# Designing a minibinder against a DUF503 protein

The target is a DUF503 domain-containing protein from a Chloroflexota bacterium.

Target sequence: MTVVTVLTVELLIFESASLKDKRSVVRSVLQRTRNKFGVAAAEVDDQDDRTRAKLAFAAISSDSQISHANAQKVIEFLERERLDCQLGEVSTETFSL

Starting binder: SEVRAYKEDGKLHIRPLDPGDDPASSAQAAFFDGSLAAAFFDENGRLWVLDENGRLVRIEFRR

Structure prediction before any mutation:
Amino acid sequence: MTVVTVLTVELLIFESASLKDKRSVVRSVLQRTRNKFGVAAAEVDDQDDRTRAKLAFAAISSDSQISHANAQKVIEFLERERLDCQLGEVSTETFSL
Amino acid sequence: SEVRAYKEDGKLHIRPLDPGDDPASSAQAAFFDGSLAAAFFDENGRLWVLDENGRLVRIEFRR
């Protein structure tokens, strides 16, 4: 059985940041989370909005507790790390295939 | 393990990530009793999962 937990995250970017600055923050977050947690990751909305980013992460496992735990690790990473942004809305959904 | 997934002529292709590939198209791979599962986001932000039985599924998630 394949279980997928999808984590969606809003990042709030400083008002003074340029679109280039936002894209640099987003790229860094996506690359670091992929590398550290082995999740699929992408910017999924608001690509041309310099003030916020919508990111999604997918953790796959054979066990829903494990996929959910891996998504929680991403959340904790985003909360703990000194990013040039603030963490906004966060939600998770789990799918059993 | 990181993989690259892409569509060509309406078919899905999956291969290991090469050094020159764009890492933004990477996917997560997992190993289930000798099987491989993977998840990736396409260029439109849609989530695709290749399950342990080789089935490709699109996941509709709330954005």

All structures and binding effects described here are predicted by computation, not measured in a laboratory.

## Trial 1

The binder receives Ala39Glu + Glu52His. Its strand residue Ala39 grazes target Ala40, Ala58 and Ile60, while Glu52, in a loop, contacts and hydrogen-bonds with target Met1 and Thr2. The variant ranks far worse than the starting design, which remains the parent sequence. No reliable pose emerges. A charge beside a nonpolar patch could be responsible, as could disturbed bonding at the target's N-terminus.

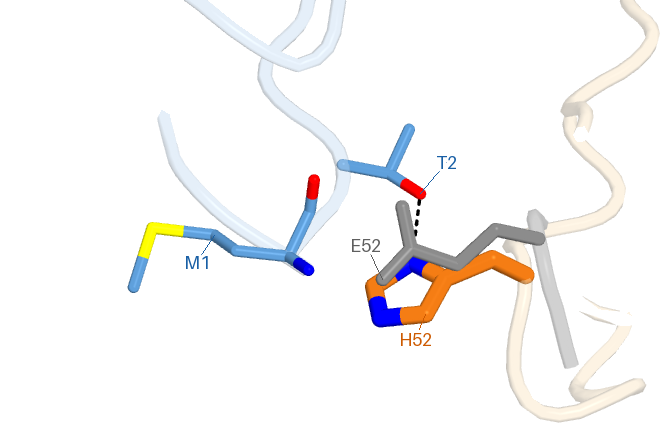
Glu52His near target Met1 and Thr2, with the old side chain gray, the new one orange and target residues blue. Here and below, any dashes link polar atoms that lie close in one sampled model; the discussion ignores those that don't recur across predictions.

## Trial 2

In Phe32Gln + Ile59Asp + Arg62Lys, loop residue Phe32 starts against target Ser61 and Ser62, and strand residue Ile59 against target Phe95 and Leu97. The backbone of Arg62 hydrogen-bonds to target Glu93. This combination ranks far worse. The binder shifts, and none of the new residues holds a stable contact. Aspartate is a likely culprit, since burying a charge against hydrophobic side chains is costly.

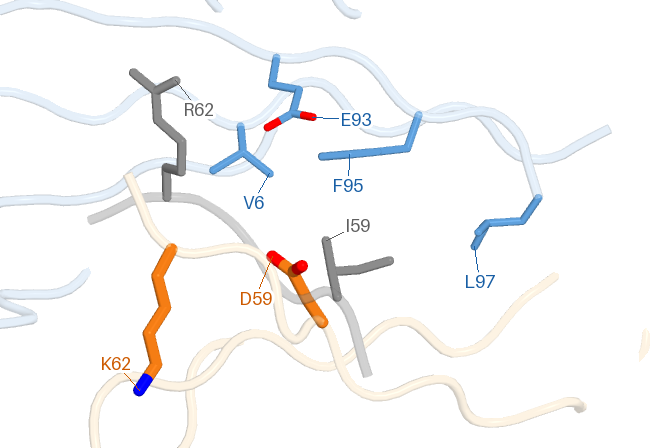
Ile59Asp and Arg62Lys with target Val6, Glu93, Phe95 and Leu97.

## Trial 3

Next comes Phe32Tyr + Leu47Val + Val57Ile. Phe32 rests on target Ser61 and Ser62; in the binder's strands, Leu47 meets target Ala58 and Val57 brushes target Leu97. Although each mutation is conservative, together they rank far worse and give no dependable pose. The shorter valine may fall short of target Ala58, but its effect is not isolated.

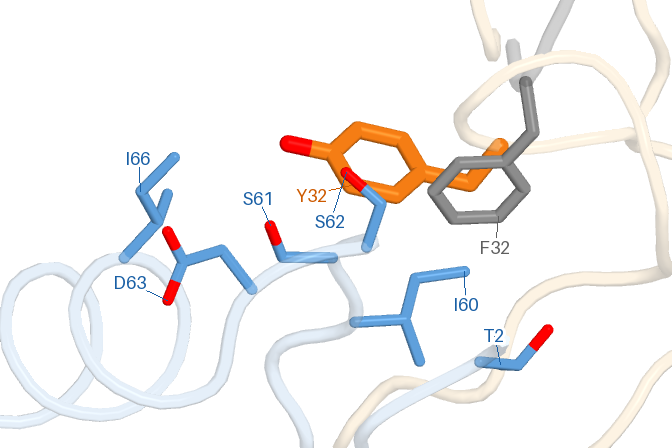
Phe32Tyr, overlaid on the parent's pose, near target Thr2, Ile60, Ser61 and Ser62.

## Trial 4

Phe61Leu + Arg63Lys alters the binder's C-terminal loop. Phe61 covers target Val6, Thr8, Ala56 and Phe95, and Arg63 lies against target Val44 and hydrogen-bonds to its backbone. The pair ranks worse. Leu61 contacts target Val44 instead, Lys63 only skims target Asp45 and Lys54, and the binder loses contacts with target Leu97 and Glu93. Both smaller side chains may anchor this end less well.

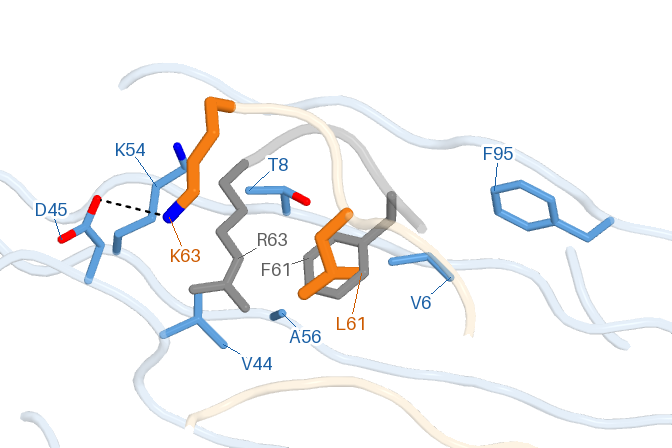
Phe61Leu and Arg63Lys among target Val6, Thr8, Val44, Asp45, Lys54, Ala56 and Phe95.

## Trial 5

Gly45Leu + Glu60Trp enlarges a strand residue lightly touching target Val44 and a loop residue lightly touching target Phe95. The result ranks worse. Leu45 packs against target Val44, but Trp60 stays peripheral. Despite gains elsewhere, binder Phe41 loses target Phe57 and Ala58, and binder Phe61 loses target Thr8. The added bulk may disturb how these rings sit.

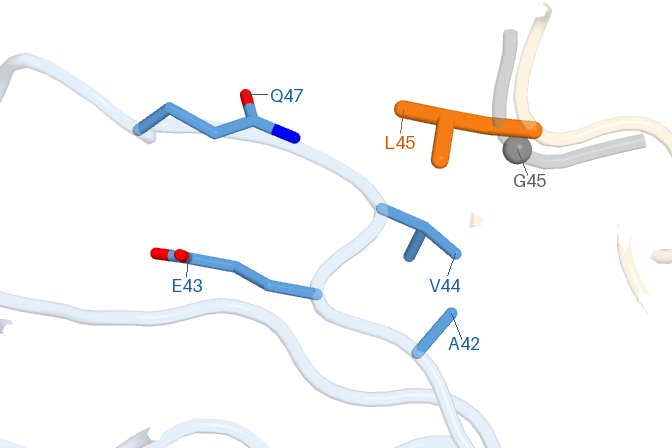
Gly45Leu beside target Ala42, Glu43, Val44 and Gln47.

## Trial 6

Phe32Val + Phe61Tyr replaces the ring on target Ser61 and Ser62 and the ring on target Val6, Thr8, Ala56 and Phe95. This variant ranks better and becomes the parent sequence. Val32 contacts target Thr2 and Ser62, Tyr61 keeps the old ring's partners, and binder Ala39 settles against target Ile60. A smaller residue 32 may let the binder sit closer while tyrosine preserves aromatic packing, though neither mutation can be credited alone.

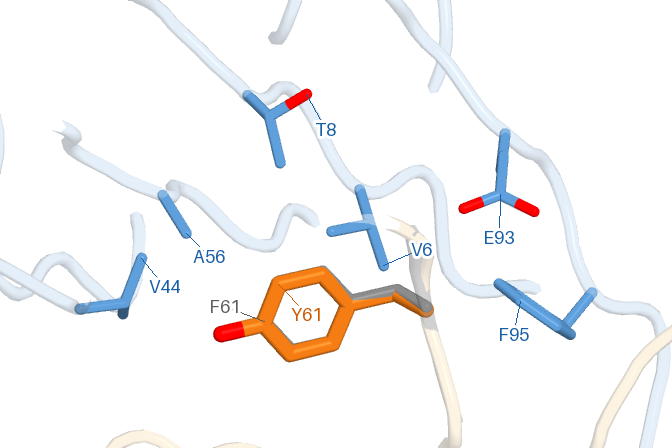
Phe61Tyr with target Val6, Thr8, Val44, Ala56, Glu93 and Phe95.

## Trial 7

The mutations are Ala30Val + Phe41Met + Arg62Met. Strand residues Ala30 and Phe41 lie, respectively, on target Ile60 and across target Ala40, Ala41, Ala42, Val44, Ala56, Phe57 and Ala58. Arg62 touches target Glu93 and bonds to it through the backbone. The design ranks far worse, with no convincing pose. Flexible methionine may be a poor substitute for a flat ring on this alanine-rich surface, although the other mutations could contribute.

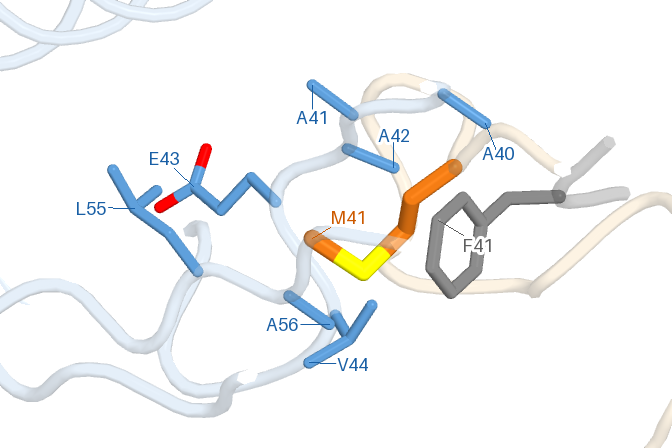
Phe41Met, overlaid on the parent's pose, near target Ala40, Ala41, Ala42, Val44 and Ala56.

## Trial 8

In Gly45Asp + Glu52Gln + Val57Ile, Gly45 begins at the edge of target Val44, Glu52 hydrogen-bonds with target Met1 and Thr2, and Val57 leans on target Leu97. These mutations rank far worse and leave the pose uncertain. Glutamine removes a charge that may suit the target's N-terminus, while aspartate adds one near a nonpolar side chain. Either could be costly.

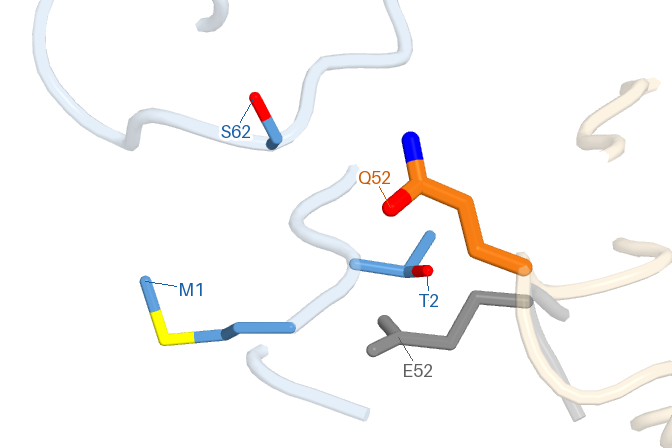
Glu52Gln beside target Met1, Thr2 and Ser62.

## Trial 9

Asp51Ser + Ile59Leu changes strand residues that contact target Thr2 and target Phe95 and Leu97, respectively. It ranks worse. Ser51 only brushes target Thr2 and Leu97, whereas Leu59 retains the old partners and adds target Val4. The cost may lie in the looser contact at 51, or in leucine's weaker preference for strands.

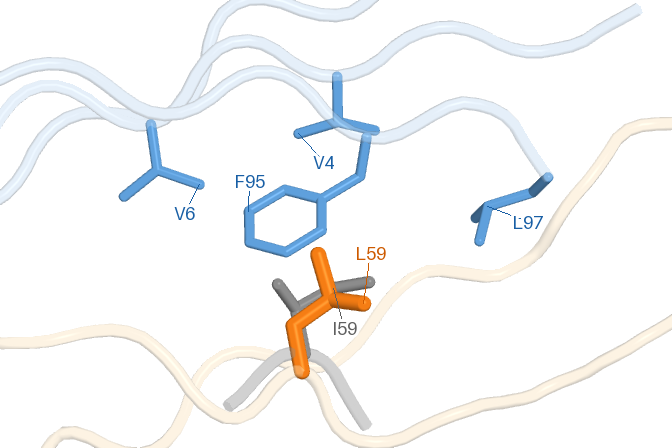
Ile59Leu among target Val4, Val6, Phe95 and Leu97.

## Trial 10

With Asp51His + Ile59Tyr + Glu60Leu, the residues replaced are Asp51 on target Thr2, Ile59 on target Phe95 and Leu97, and Glu60 at the margin of that same Phe95. The variant ranks far worse, and its placement is unreliable. Tyrosine may be too large for the space isoleucine fills, but the accompanying mutations prevent a firm conclusion.

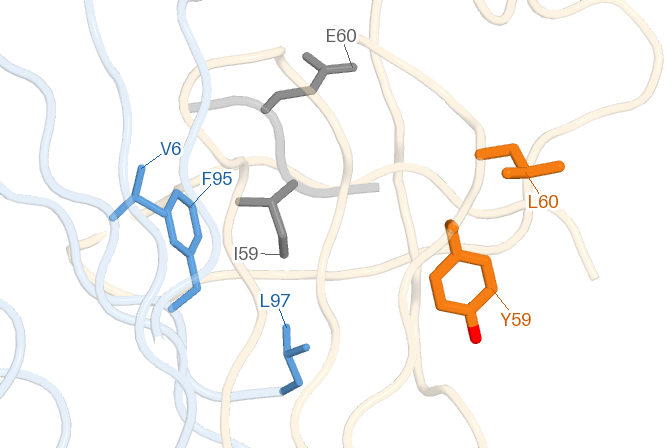
Ile59Tyr and Glu60Leu, overlaid on the parent's pose, near target Val6, Phe95 and Leu97.

## Trial 11

Val57Ile + Arg62Ser changes the residue against target Leu97 and the one that touches and backbone-bonds to target Glu93. The ranking is essentially unchanged, and the parent sequence stays. Ile57 keeps its contact, and Ser62 retains the backbone bond while adding a side-chain bond to target Glu93. Position 62 apparently needs no positive charge, and Val57Ile is unlikely to explain trials 3 and 8 alone.

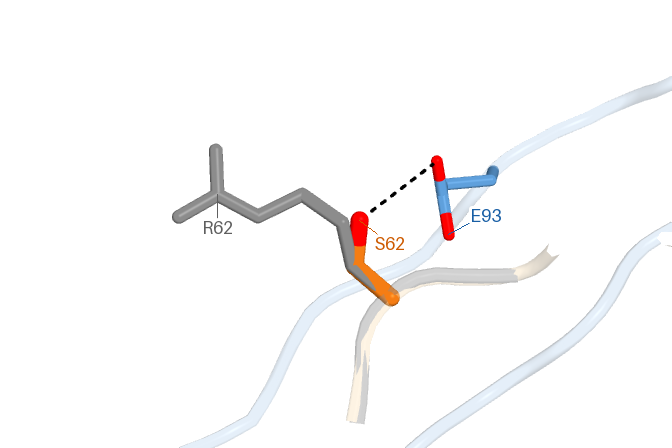
Arg62Ser beside target Glu93.

## Trial 12

In Ala24Val + Gln28Val + Val32Pro, loop residue Ala24 has no lasting target contact, strand residue Gln28 lies on target Val39 and Ala40, and Val32 meets target Thr2 and Ser62. The trio ranks better and is carried forward as the parent sequence. The new residues contribute little directly: Val24 holds no steady contact, Val28 grazes target Ile60 and Pro32 grazes target Ser62. However, binder Ser25 now packs and hydrogen-bonds with target Arg34, in a helix, and binder Ala27 gains target Val39. The benefit may come from repositioning these neighbors.

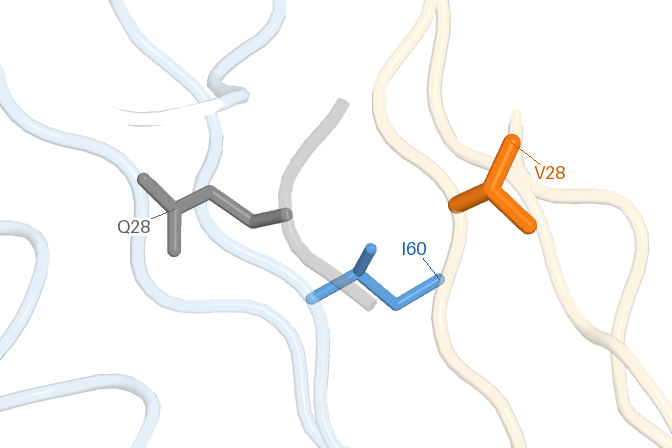
Gln28Val near target Ile60, with the earlier binder overlaid on the variant's pose.

## Trial 13

Asp21Ser + Phe31Leu pairs a loop position lacking stable target contact with a strand ring lying on target Met1, Thr2 and Ser62. It ranks level with the parent sequence and is not kept. Leu31 retains only target Ser62, which binder Pro32 now also packs against, and binder Val49 and Glu52 lose some contacts. The ring at 31 seems dispensable.

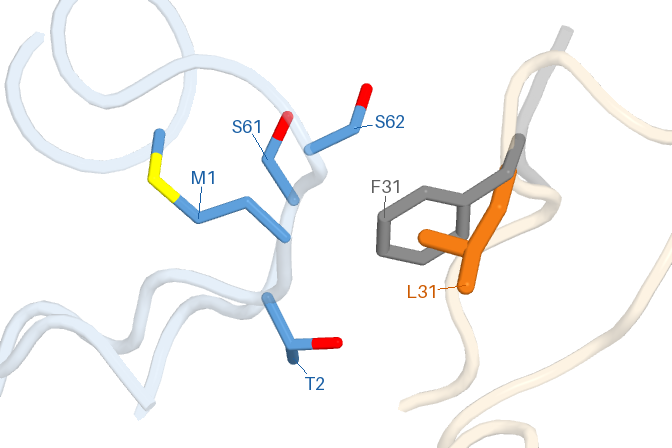
Phe31Leu with target Met1, Thr2, Ser61 and Ser62.

## Trial 14

His13Arg + Asp22Glu + Phe31Leu again replaces the ring on target Met1, Thr2 and Ser62, along with strand and loop residues that make no steady contact. The ranking hardly moves, so the parent sequence stands. Arg13 and Glu22 remain uninvolved, Leu31 and Pro32 meet target Ser62, and binder Leu47 gains target Val6. This supports a tolerant position 31.

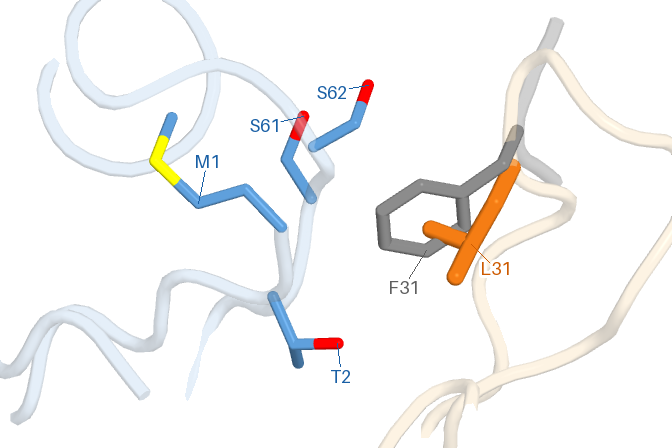
Phe31Leu in this variant, near target Met1, Thr2, Ser61 and Ser62.

## Trial 15

Lys11Glu + Val57Ala changes two strand residues: Lys11 has no persistent target contact, and Val57 now only skims target Leu97. The pair ranks far worse. Local contacts are unchanged and do not explain this, but binder Ser25 and Ala27 lose target Arg34 and Val39. The charge reversal or the smaller side chain may act through the binder's own fold.

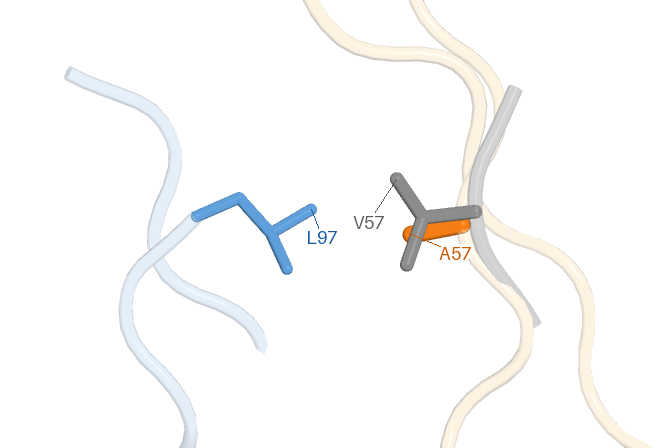
Val57Ala beside target Leu97.

## Trial 16

For Leu47Asn + Arg62Pro, the existing contacts are Leu47 against target Ala58 and the backbone bond from Arg62 to target Glu93. The variant ranks far worse, without a trustworthy pose. Asparagine brings a polar amide to a hydrophobic surface, while proline restricts the backbone and lacks its NH donor. Either could upset the interface.

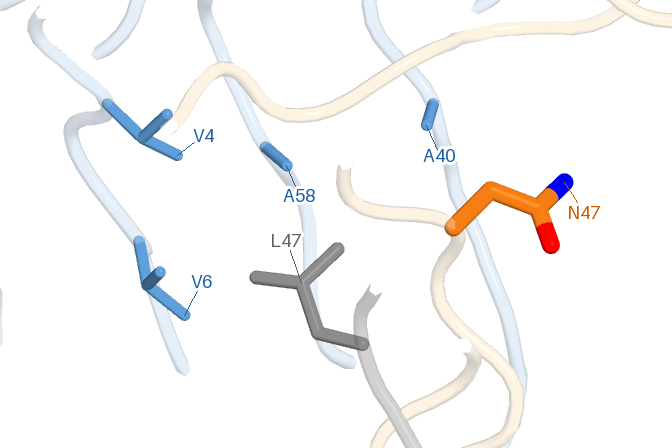
Leu47Asn, overlaid on the parent's pose, near target Val4, Val6, Ala40 and Ala58.

## Trial 17

In Ser26Leu + Val28His + Phe31His, loop residue Ser26 starts in light contact with target Val39 and Ala40, and Val28 with target Ile60. Phe31 covers target Met1, Thr2 and Ser62. The design ranks about the same and is not adopted. Leu26 has no stable contact, and His28 stays marginal. His31 keeps the ring's partners and hydrogen-bonds to target Met1 and Thr2, but binder Glu52 loses its backbone bond to that Thr2, perhaps offsetting the gain.

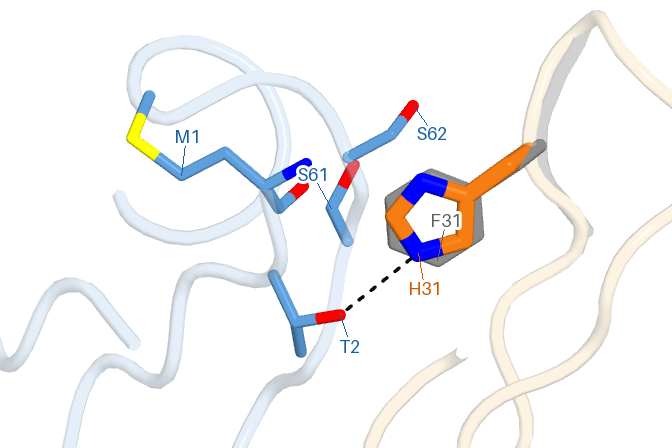
Phe31His with target Met1, Thr2, Ser61 and Ser62.

## Trial 18

Ala27Val + Phe31Leu + Tyr61Arg replaces strand residue Ala27 on target Val39 and Ala40, Phe31 on target Met1, Thr2 and Ser62, and Tyr61 on target Val6, Thr8, Ala56 and Phe95. This set ranks far worse. Val27 extends to target Gly38 and Ile60, but Arg61 keeps only target Val6, and binder Arg62 and Arg63 lose their bonds to target Glu93 and Val44. Since Phe31Leu is tolerated in trials 13 and 14, exchanging the ring at 61 for a charge is the likeliest cause, though Val27 is not excluded.

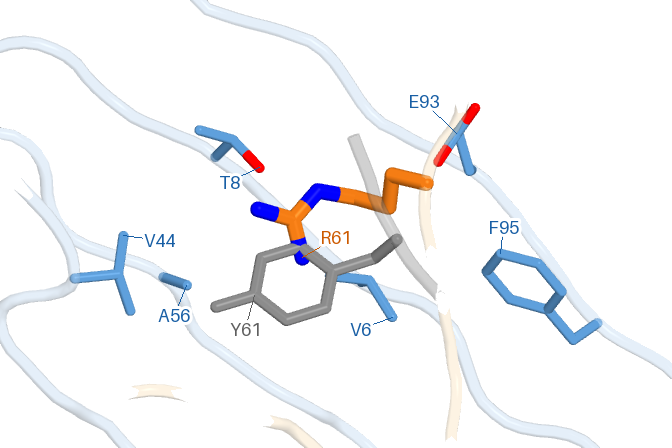
Tyr61Arg among target Val6, Thr8, Val44, Ala56, Glu93 and Phe95.

## Trial 19

Asp51Glu + Ile59Phe enlarges Asp51, now just brushing target Thr2 and Leu97, and Ile59, packed against target Phe95 and Leu97. It ranks far worse and yields no clear pose. As in trial 10, a ring may not fit at 59, although both trials also change position 51.

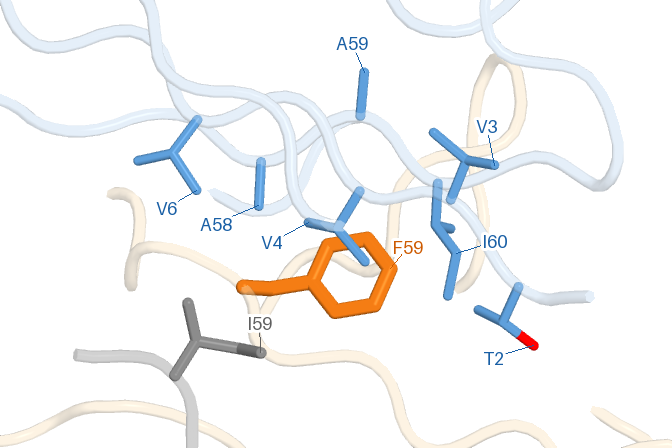
Ile59Phe, overlaid on the parent's pose, near target Val4, Val6, Ala58 and Ile60.

## What this target wants from a binder

The best design comes from trial 12. It ranks better than the start, has a confidently predicted interface, and carries Ala24Val + Gln28Val + Phe32Pro + Phe61Tyr.

Final binder: SEVRAYKEDGKLHIRPLDPGDDPVSSAVAAFPDGSLAAAFFDENGRLWVLDENGRLVRIEYRR

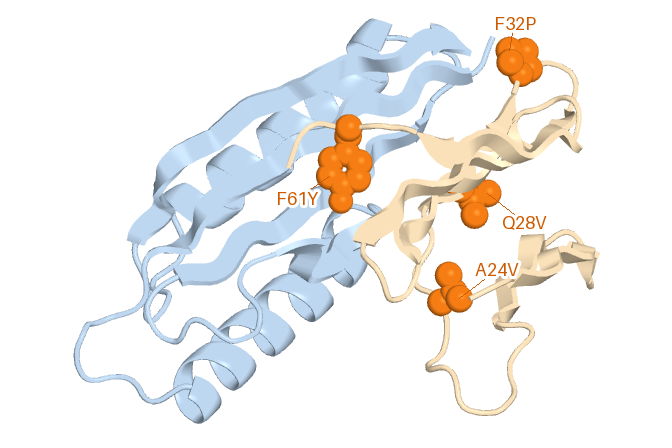
The final complex, with the target pale blue, the binder pale orange and side chains that differ from the start as orange spheres.

The predictions favor hydrophobic coverage of the target's strands, though the evidence comes from combined mutations. On the binder, they favor phenylalanine at 41 over the alanine-rich patch and an aromatic ring at 61 over target Val6, Thr8, Ala56 and Phe95. Leucine suits 47, against target Ala58, and isoleucine suits 59, against target Phe95 and Leu97. Small alanines line target Ile60.

Around this core, the models favor polar anchors: binder Ser25 to target Arg34, binder Glu52 to target Met1 and Thr2, binder Arg63 to target Val44, and the backbone of binder residue 62 to target Glu93. Compact valine or proline appears to suit binder position 32, while 31 accepts phenylalanine, leucine or histidine.

The predictions argue against charges at binder positions 39, 59 and 61, rings at 59, added bulk at 45, a shorter or polar residue at 47, and proline at 62. Even peripheral positions deserve care, since changing them can cost contacts elsewhere.